A minibinder for a Ruegeria phage tail terminator protein

The target is a phage tail terminator protein from Ruegeria.

Target sequence: MSWDTGHAAVAAIAKRLEGAPGLEGCLVGESLRGLSRKQGLPLVTVLALREGAEKPVNRQTGAARVLSRIGVLIAVPVRNDPGGSKARASLQPLLDTTRAKLAGWCPEGVKEPIAWREGHLMDLTASHALWQDAYEFTWWSGAKQAGKATGTETGS

Starting binder sequence: SRNRVLSKAERARLMRDVLGDFLTAAEFEAFLREQGLSDREIDLTFSQIERIKEAGADAEEVVTAFHFRLELDGDVAGSLRFLERFADEAEQ

Predicted structure:
Amino acid sequence: MSWDTGHAAVAAIAKRLEGAPGLEGCLVGESLRGLSRKQGLPLVTVLALREGAEKPVNRQTGAARVLSRIGVLIAVPVRNDPGGSKARASLQPLLDTTRAKLAGWCPEGVKEPIAWREGHLMDLTASHALWQDAYEFTWWSGAKQAGKATGTETGS
Amino acid sequence: SRNRVLSKAERARLMRDVLGDFLTAAEFEAFLREQGLSDREIDLTFSQIERIKEAGADAEEVVTAFHFRLELDGDVAGSLRFLERFADEAEQ
């Protein structure tokens, strides 16, 4: 049984953000590896932060409700901004856009809409500000459908 | 000790615990070499991350910030001092 839903969510989120209004020309990555290519700022990258099972809720199948936490990291350039006020102004449109695209969105295969949970400034240097928004969603793991691919349903 | 050299297997486990599946220890080492860190500086990086993790602090966020500092600022010495300061503070 594969527990790769977190990786699928990262890819779906990155795809949903790619090319969104307000993000044209902004690189949307799916790992820290995307930064090693020295892309210009601003940039966005999506990381699977953690997963944890909530109490099993289906004793018959053994399925567990899994809570996944996904980080959307946004880096913007900083220039002559010791107080960070210009960094926040640069961040806000990107935050508004990403939150508008993600909060309340129900990706294919996810039963509940993705929820924004919190955001904070992770780092502020002489050259950049790094912000992380955290989103959460739930999915079901350990389903007792024998790990088999579902057949195609033929109906009228 | 603060400066022990982690084995390959220890590094792999540490980075799995810290960054999950999206950046392996081997990938992280390659990144560090690309940024110009010496073997000694790479050894030190892993030992400082271990210190932070063992102190119970949130190593994931610190290592992420460290990665961004290296990639975007290119200041190896400053980034290593950032990591060491965090490790020192976490152990207090």

All structures and effects on binding described here are computed, and none has been measured.

1. Here is the prediction for isoleucine in place of the binder's Asp21 and glutamine in place of Phe68: binding is sharply down. In the starting design, Asp21 lies in a loop against the target's His7, while Phe68, on helix 4, rests among target residues Leu35, Leu73, Ala75 and Leu130. The mutant cannot be placed reliably, but a polar amide probably suits that hydrophobic patch poorly. Neither replacement is kept.

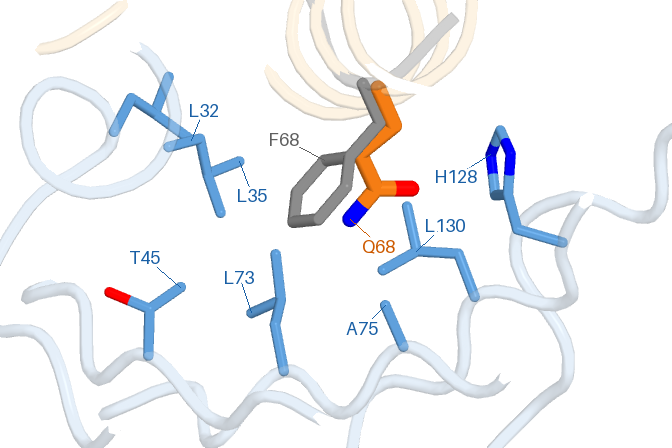
Glutamine (new, orange) in place of Phe68 (old, gray), laid onto the earlier pose, with target residues including Leu35, Leu73 and Leu130 in blue. Only one of the repeated predictions is pictured each time, with dashes for its possible hydrogen bonds; the discussion ignores those that don't recur across predictions.

2. With serine in place of Glu61 and arginine in place of Ala65, both on helix 4, predicted affinity rises. Ser61 gives up glutamate's hydrogen bond to the target's His120 and most of its contact with Met122. Where alanine only lay against the target's Asp123, arginine adds a salt bridge to it, leans on Met122 and hydrogen-bonds to that residue's backbone. These gains plausibly outweigh the losses. Both replacements are carried forward.

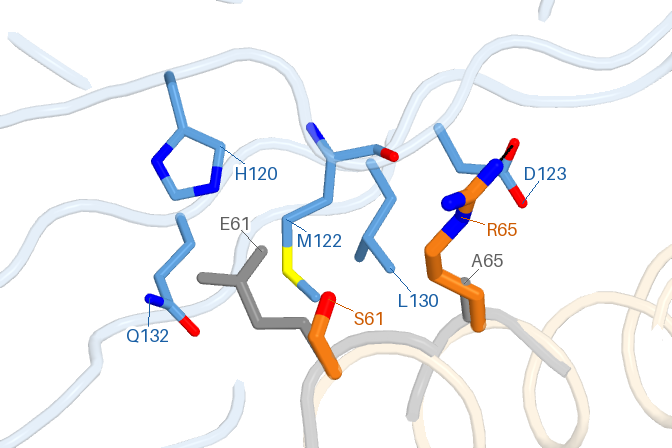
Arginine in place of Ala65 and serine in place of Glu61, near target His120, Met122 and Asp123.

3. The binder receives methionine in place of Leu19 and histidine in place of Phe68. The computed outcome is a steep decline from the best design so far. Leu19, on helix 1, has no lasting target contact in that design, whereas Phe68 meets the target's Leu32, Leu73 and Leu130. No dependable binding geometry emerges, perhaps because histidine's ring is too small and polar for these leucines. The mutant is dropped.

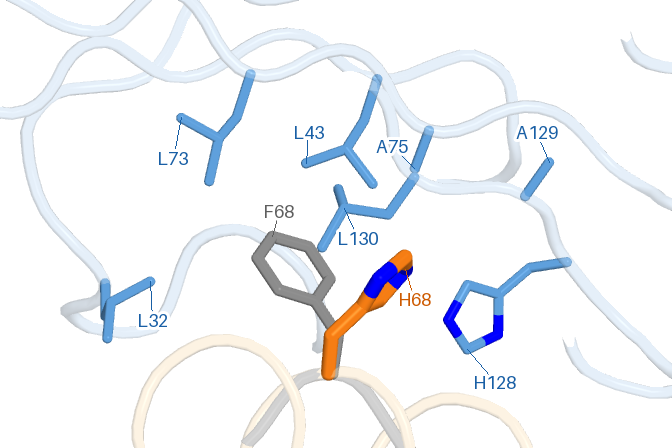
Histidine in place of Phe68, overlaid on the earlier pose among target Leu32, Leu73 and Leu130.

4. In the mutant with glycine in place of Asp21 and valine in place of Arg65, predicted recognition of the target is poorer. The backbone at position 21 loses a hydrogen bond to the target's Arg33. Valine still touches the target's Met122 and Asp123, but its side chain can form neither of arginine's polar links. Either loss could matter, and both replacements are discarded.

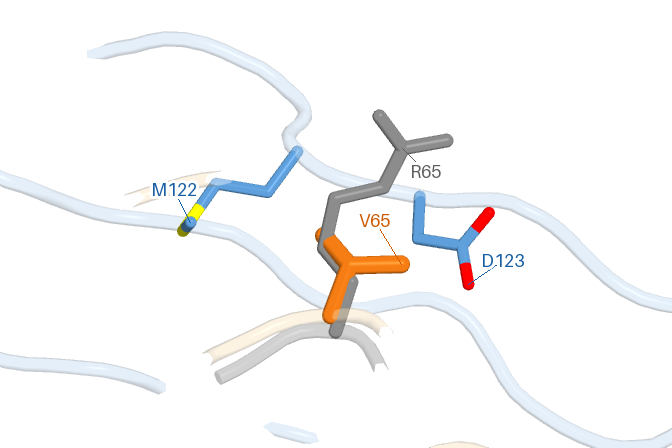
Valine in place of Arg65, beside target Met122 and Asp123.

5. The modelled outcome of isoleucine in place of Thr64 and leucine in place of Glu71 is improved engagement of the target. Both sit on helix 4. Ile64 offers the target's Met122 a more hydrophobic neighbour than threonine did. Leu71 stays against the target's Ser36 and trades glutamate's hydrogen bond to the Arg37 backbone for contact with Leu35. Better nonpolar packing is a likely explanation, and the pair is retained.

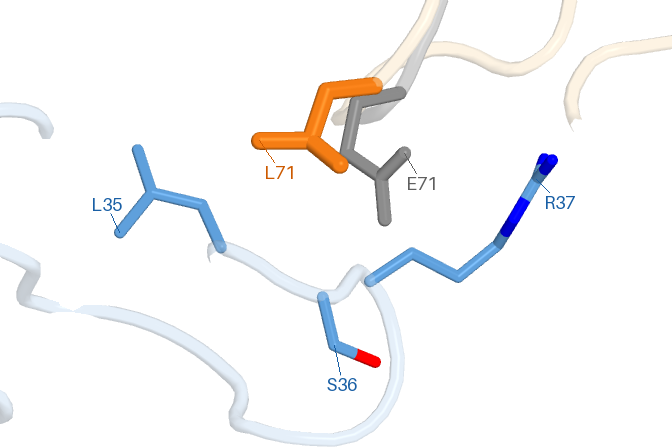
Leucine in place of Glu71, alongside target Leu35, Ser36 and Arg37.

6. With leucine in place of Arg69 and glutamate in place of Leu71, association is predicted to deteriorate greatly. Arg69, on helix 4, forms a salt bridge with the target's Asp123 and lies against Thr125; leucine only grazes them. Glu71 gains hydrogen bonds to the target backbone at Ser36 and Arg37, but these may not repay the cost of stripping water from its charge. The binder's Asp73 also loses its bond to target Thr125. Neither replacement stays.

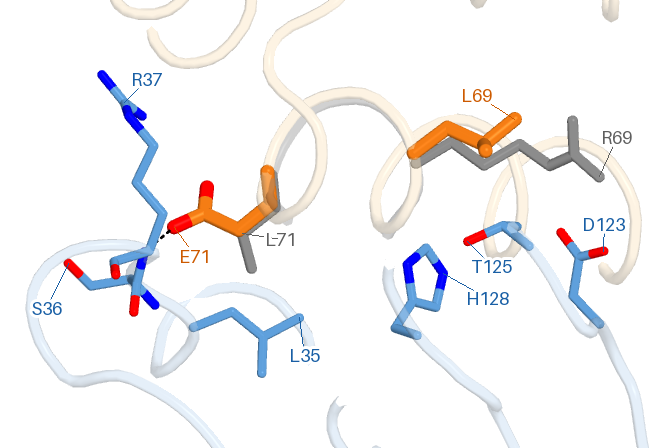
Glutamate in place of Leu71 and leucine in place of Arg69, with target Ser36, Arg37, Asp123 and Thr125.

7. For isoleucine in place of Arg65 and tryptophan in place of Leu71, the prediction is that binding is down. Tryptophan leaves the target's Ser36, reaches Gln39, Leu41 and Leu43, and hydrogen-bonds to the Leu35 backbone. Isoleucine, like valine, forfeits the polar links to the target's Met122 and Asp123. That shared loss may explain the result, leaving tryptophan's own effect unclear. The pair is set aside.

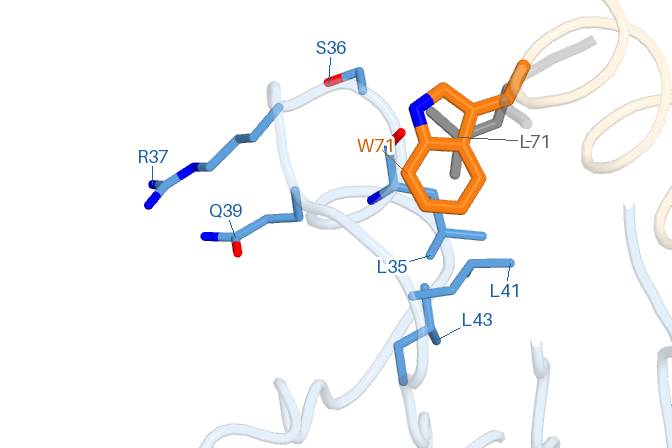
Tryptophan in place of Leu71, with target Leu35, Gln39, Leu41 and Leu43.

8. With glutamine in place of Ser61 and phenylalanine in place of His67, computed affinity holds steady. The longer Gln61 regains contact with the target's Met122 and hydrogen-bonds to Gln132. Phe67, also on helix 4, rests on the target's Leu32 as histidine did. The added contacts bring no evident net benefit, and the best design so far stands.

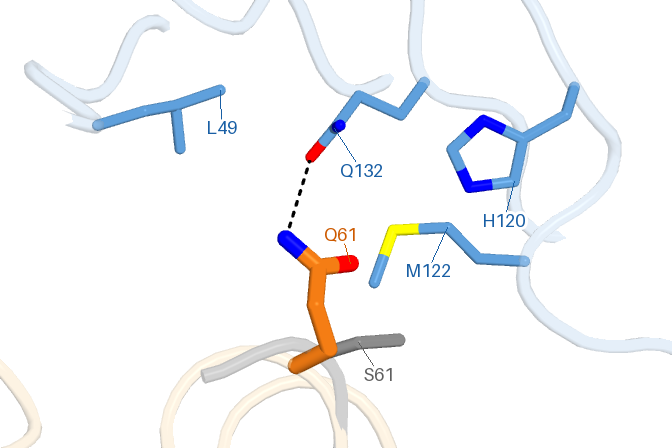
Glutamine in place of Ser61, near target Met122 and Gln132.

9. The next mutant has tyrosine in place of Phe68 and alanine in place of Gly74. The expected outcome for binding is essentially no change. Tyrosine keeps most of phenylalanine's leucine contacts, exchanges target Leu43 for Ala75 and adds a hydrogen bond to Thr45. The patch apparently accepts a hydroxyl when the six-membered ring remains. Loop position 74 only brushes the target's Arg37 with either residue. Neither replacement is adopted.

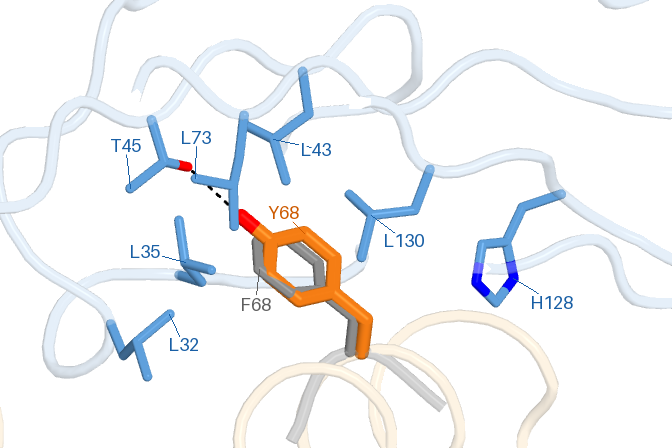
Tyrosine in place of Phe68, among target Leu32, Leu35, Thr45, Leu73 and Leu130.

10. In the mutant with isoleucine in place of Phe22 and glutamine in place of Glu60, modelled recognition is better. Ile22, in the loop, sheds phenylalanine's contacts with target Ala48 and Leu49 but keeps Leu32 and Leu47, and its backbone now bonds to Ser31 as well as Arg33. On helix 4, Gln60 hydrogen-bonds to the backbone of target Leu49, a residue glutamate scarcely reached. Either new bond may contribute, and both replacements are carried forward.

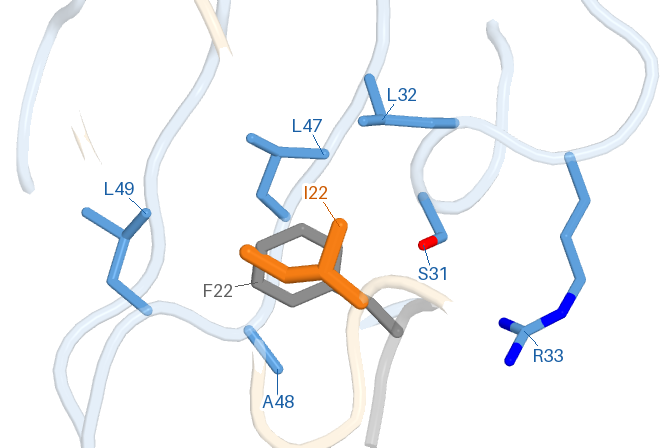
Isoleucine in place of Phe22, with target Ser31, Leu32, Arg33 and Leu47.

11. The predicted outcome of serine in place of Lys8 and tyrosine in place of Lys53 is no real change in engagement. These positions, on helices 1 and 3, make no persistent contact with the target before or after, which fits the neutral result. Both lysines stay.

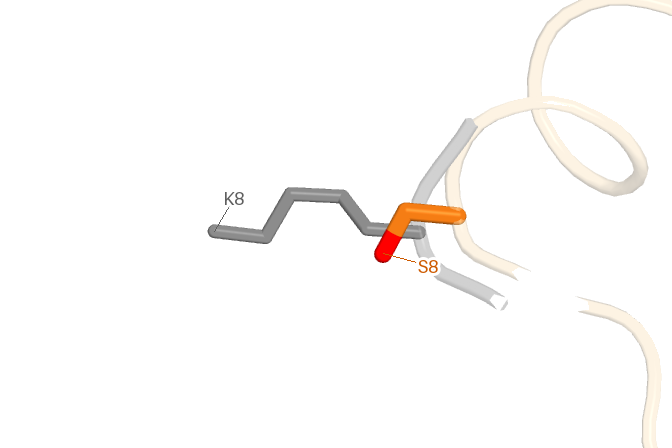
Serine in place of Lys8, with no target residue near enough to draw.

12. With isoleucine in place of Phe68 and glutamate in place of Arg69, computed association deteriorates severely. The mutant has no trustworthy bound arrangement. Isoleucine is hydrophobic but may not span the target leucines that the ring covers, and glutamate would bring a like charge toward the target's Asp123, formerly a salt bridge partner. The two effects cannot be separated, and both replacements are rejected.

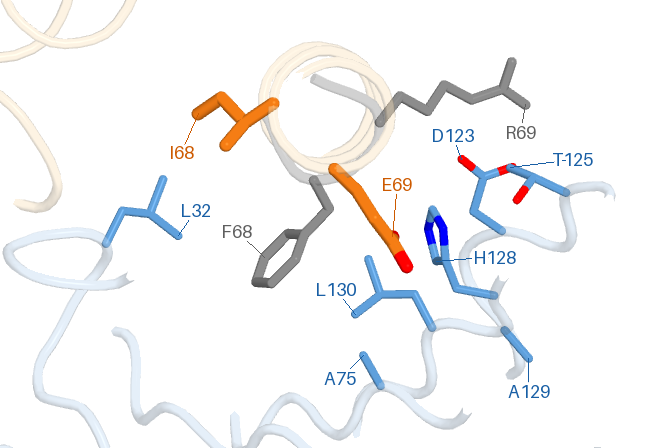
Isoleucine in place of Phe68 and glutamate in place of Arg69, laid onto the earlier pose near target Leu32, Asp123 and Leu130.

13. Here is the prediction for glutamate in place of Asp21 and lysine in place of Arg69: binding is flat. Lysine loses contact with the target's Thr125 but preserves the salt bridge to Asp123, suggesting that charge is what counts here. The Glu21 backbone gains a hydrogen bond to target Arg33, while neighbouring Ile22 loses its bonds to Ser31 and Arg33. The best design so far is unchanged.

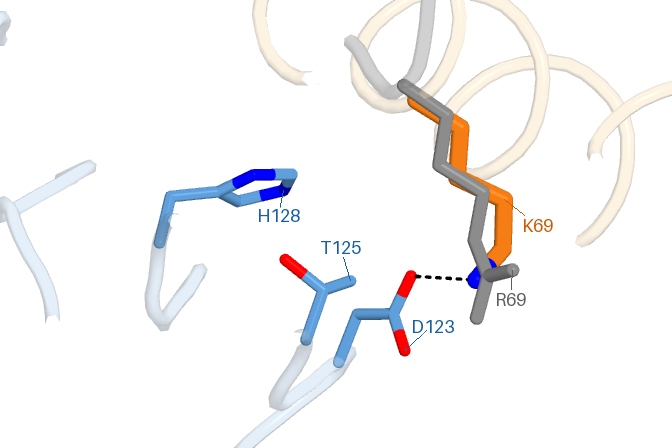
Lysine in place of Arg69, near target Asp123, Thr125 and His128.

14. With aspartate in place of Glu41 and glutamate in place of Asp73, expected affinity stays about level. The binder's position 41, on helix 3, has no stable target contact either way. In the loop after helix 4, Glu73 keeps aspartate's hydrogen bonds to the target's Thr125, Ser127 and His128, so a carboxylate on either length of side chain seems to serve. The replacements are not kept.

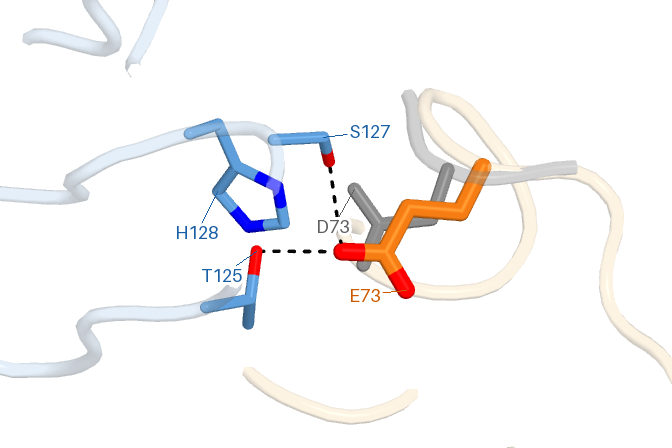
Glutamate in place of Asp73, with target Thr125, Ser127 and His128.

15. The binder receives asparagine in place of Ile22 and lysine in place of Arg65. The modelled outcome for binding is little change. Asn22 still touches target Leu47 and exchanges the bonds to Ser31 and Arg33 for bonds to the Leu32 and Ala48 backbone. Lys65 loses the salt bridge to target Asp123 yet keeps the hydrogen bond to the Met122 backbone, hinting that this bond is what valine and isoleucine chiefly lack. Neither replacement is taken up.

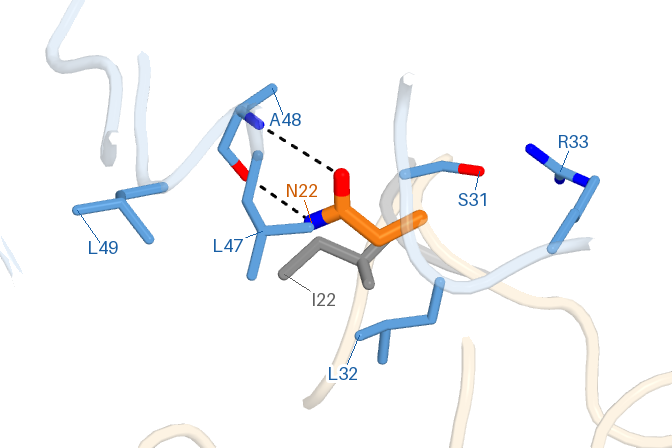
Asparagine in place of Ile22, with target Leu32, Leu47 and Ala48.

The best design overall is mutant 10, which differs from the start by Ile22, Gln60, Ser61, Ile64, Arg65 and Leu71. It is predicted to bind far better than the starting design, and its interface is modelled with confidence.

Final binder sequence: SRNRVLSKAERARLMRDVLGDILTAAEFEAFLREQGLSDREIDLTFSQIERIKEAGADAQSVVIRFHFRLLLDGDVAGSLRFLERFADEAEQ

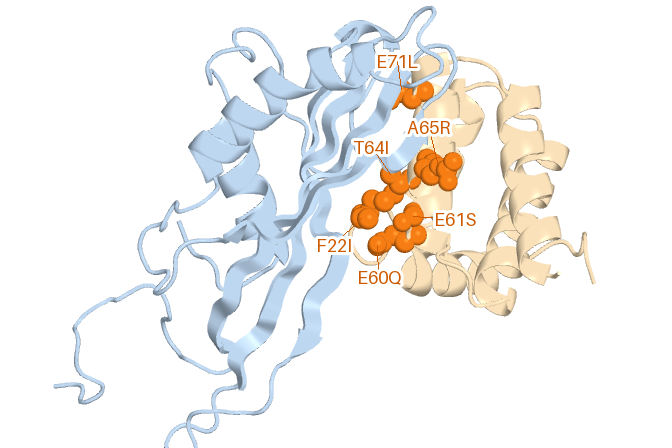
The final complex, with the target pale blue, the binder pale orange and side chains that differ from the start as orange spheres.

The predictions favor an interface carried by binder helix 4 and supported by the loops at positions 22 and 73. Because the replacements come in pairs, each preference is an inference. Position 68 calls for phenylalanine or tyrosine against the target's leucine patch, flanked by aliphatic side chains at 64 and 71. Arginine or lysine suits both 65, which bonds to the target's Met122 backbone, and 69, which pairs with its Asp123. Either acidic residue at 73 serves the target's Thr125, Ser127 and His128. Isoleucine or asparagine fits at 22, alongside a glutamine at 60 that reaches the target's backbone. The choices to avoid, on these predictions, are glutamine, histidine or isoleucine at 68, branched hydrophobic residues at 65, loss of the positive charge at 69, and glutamate at 71.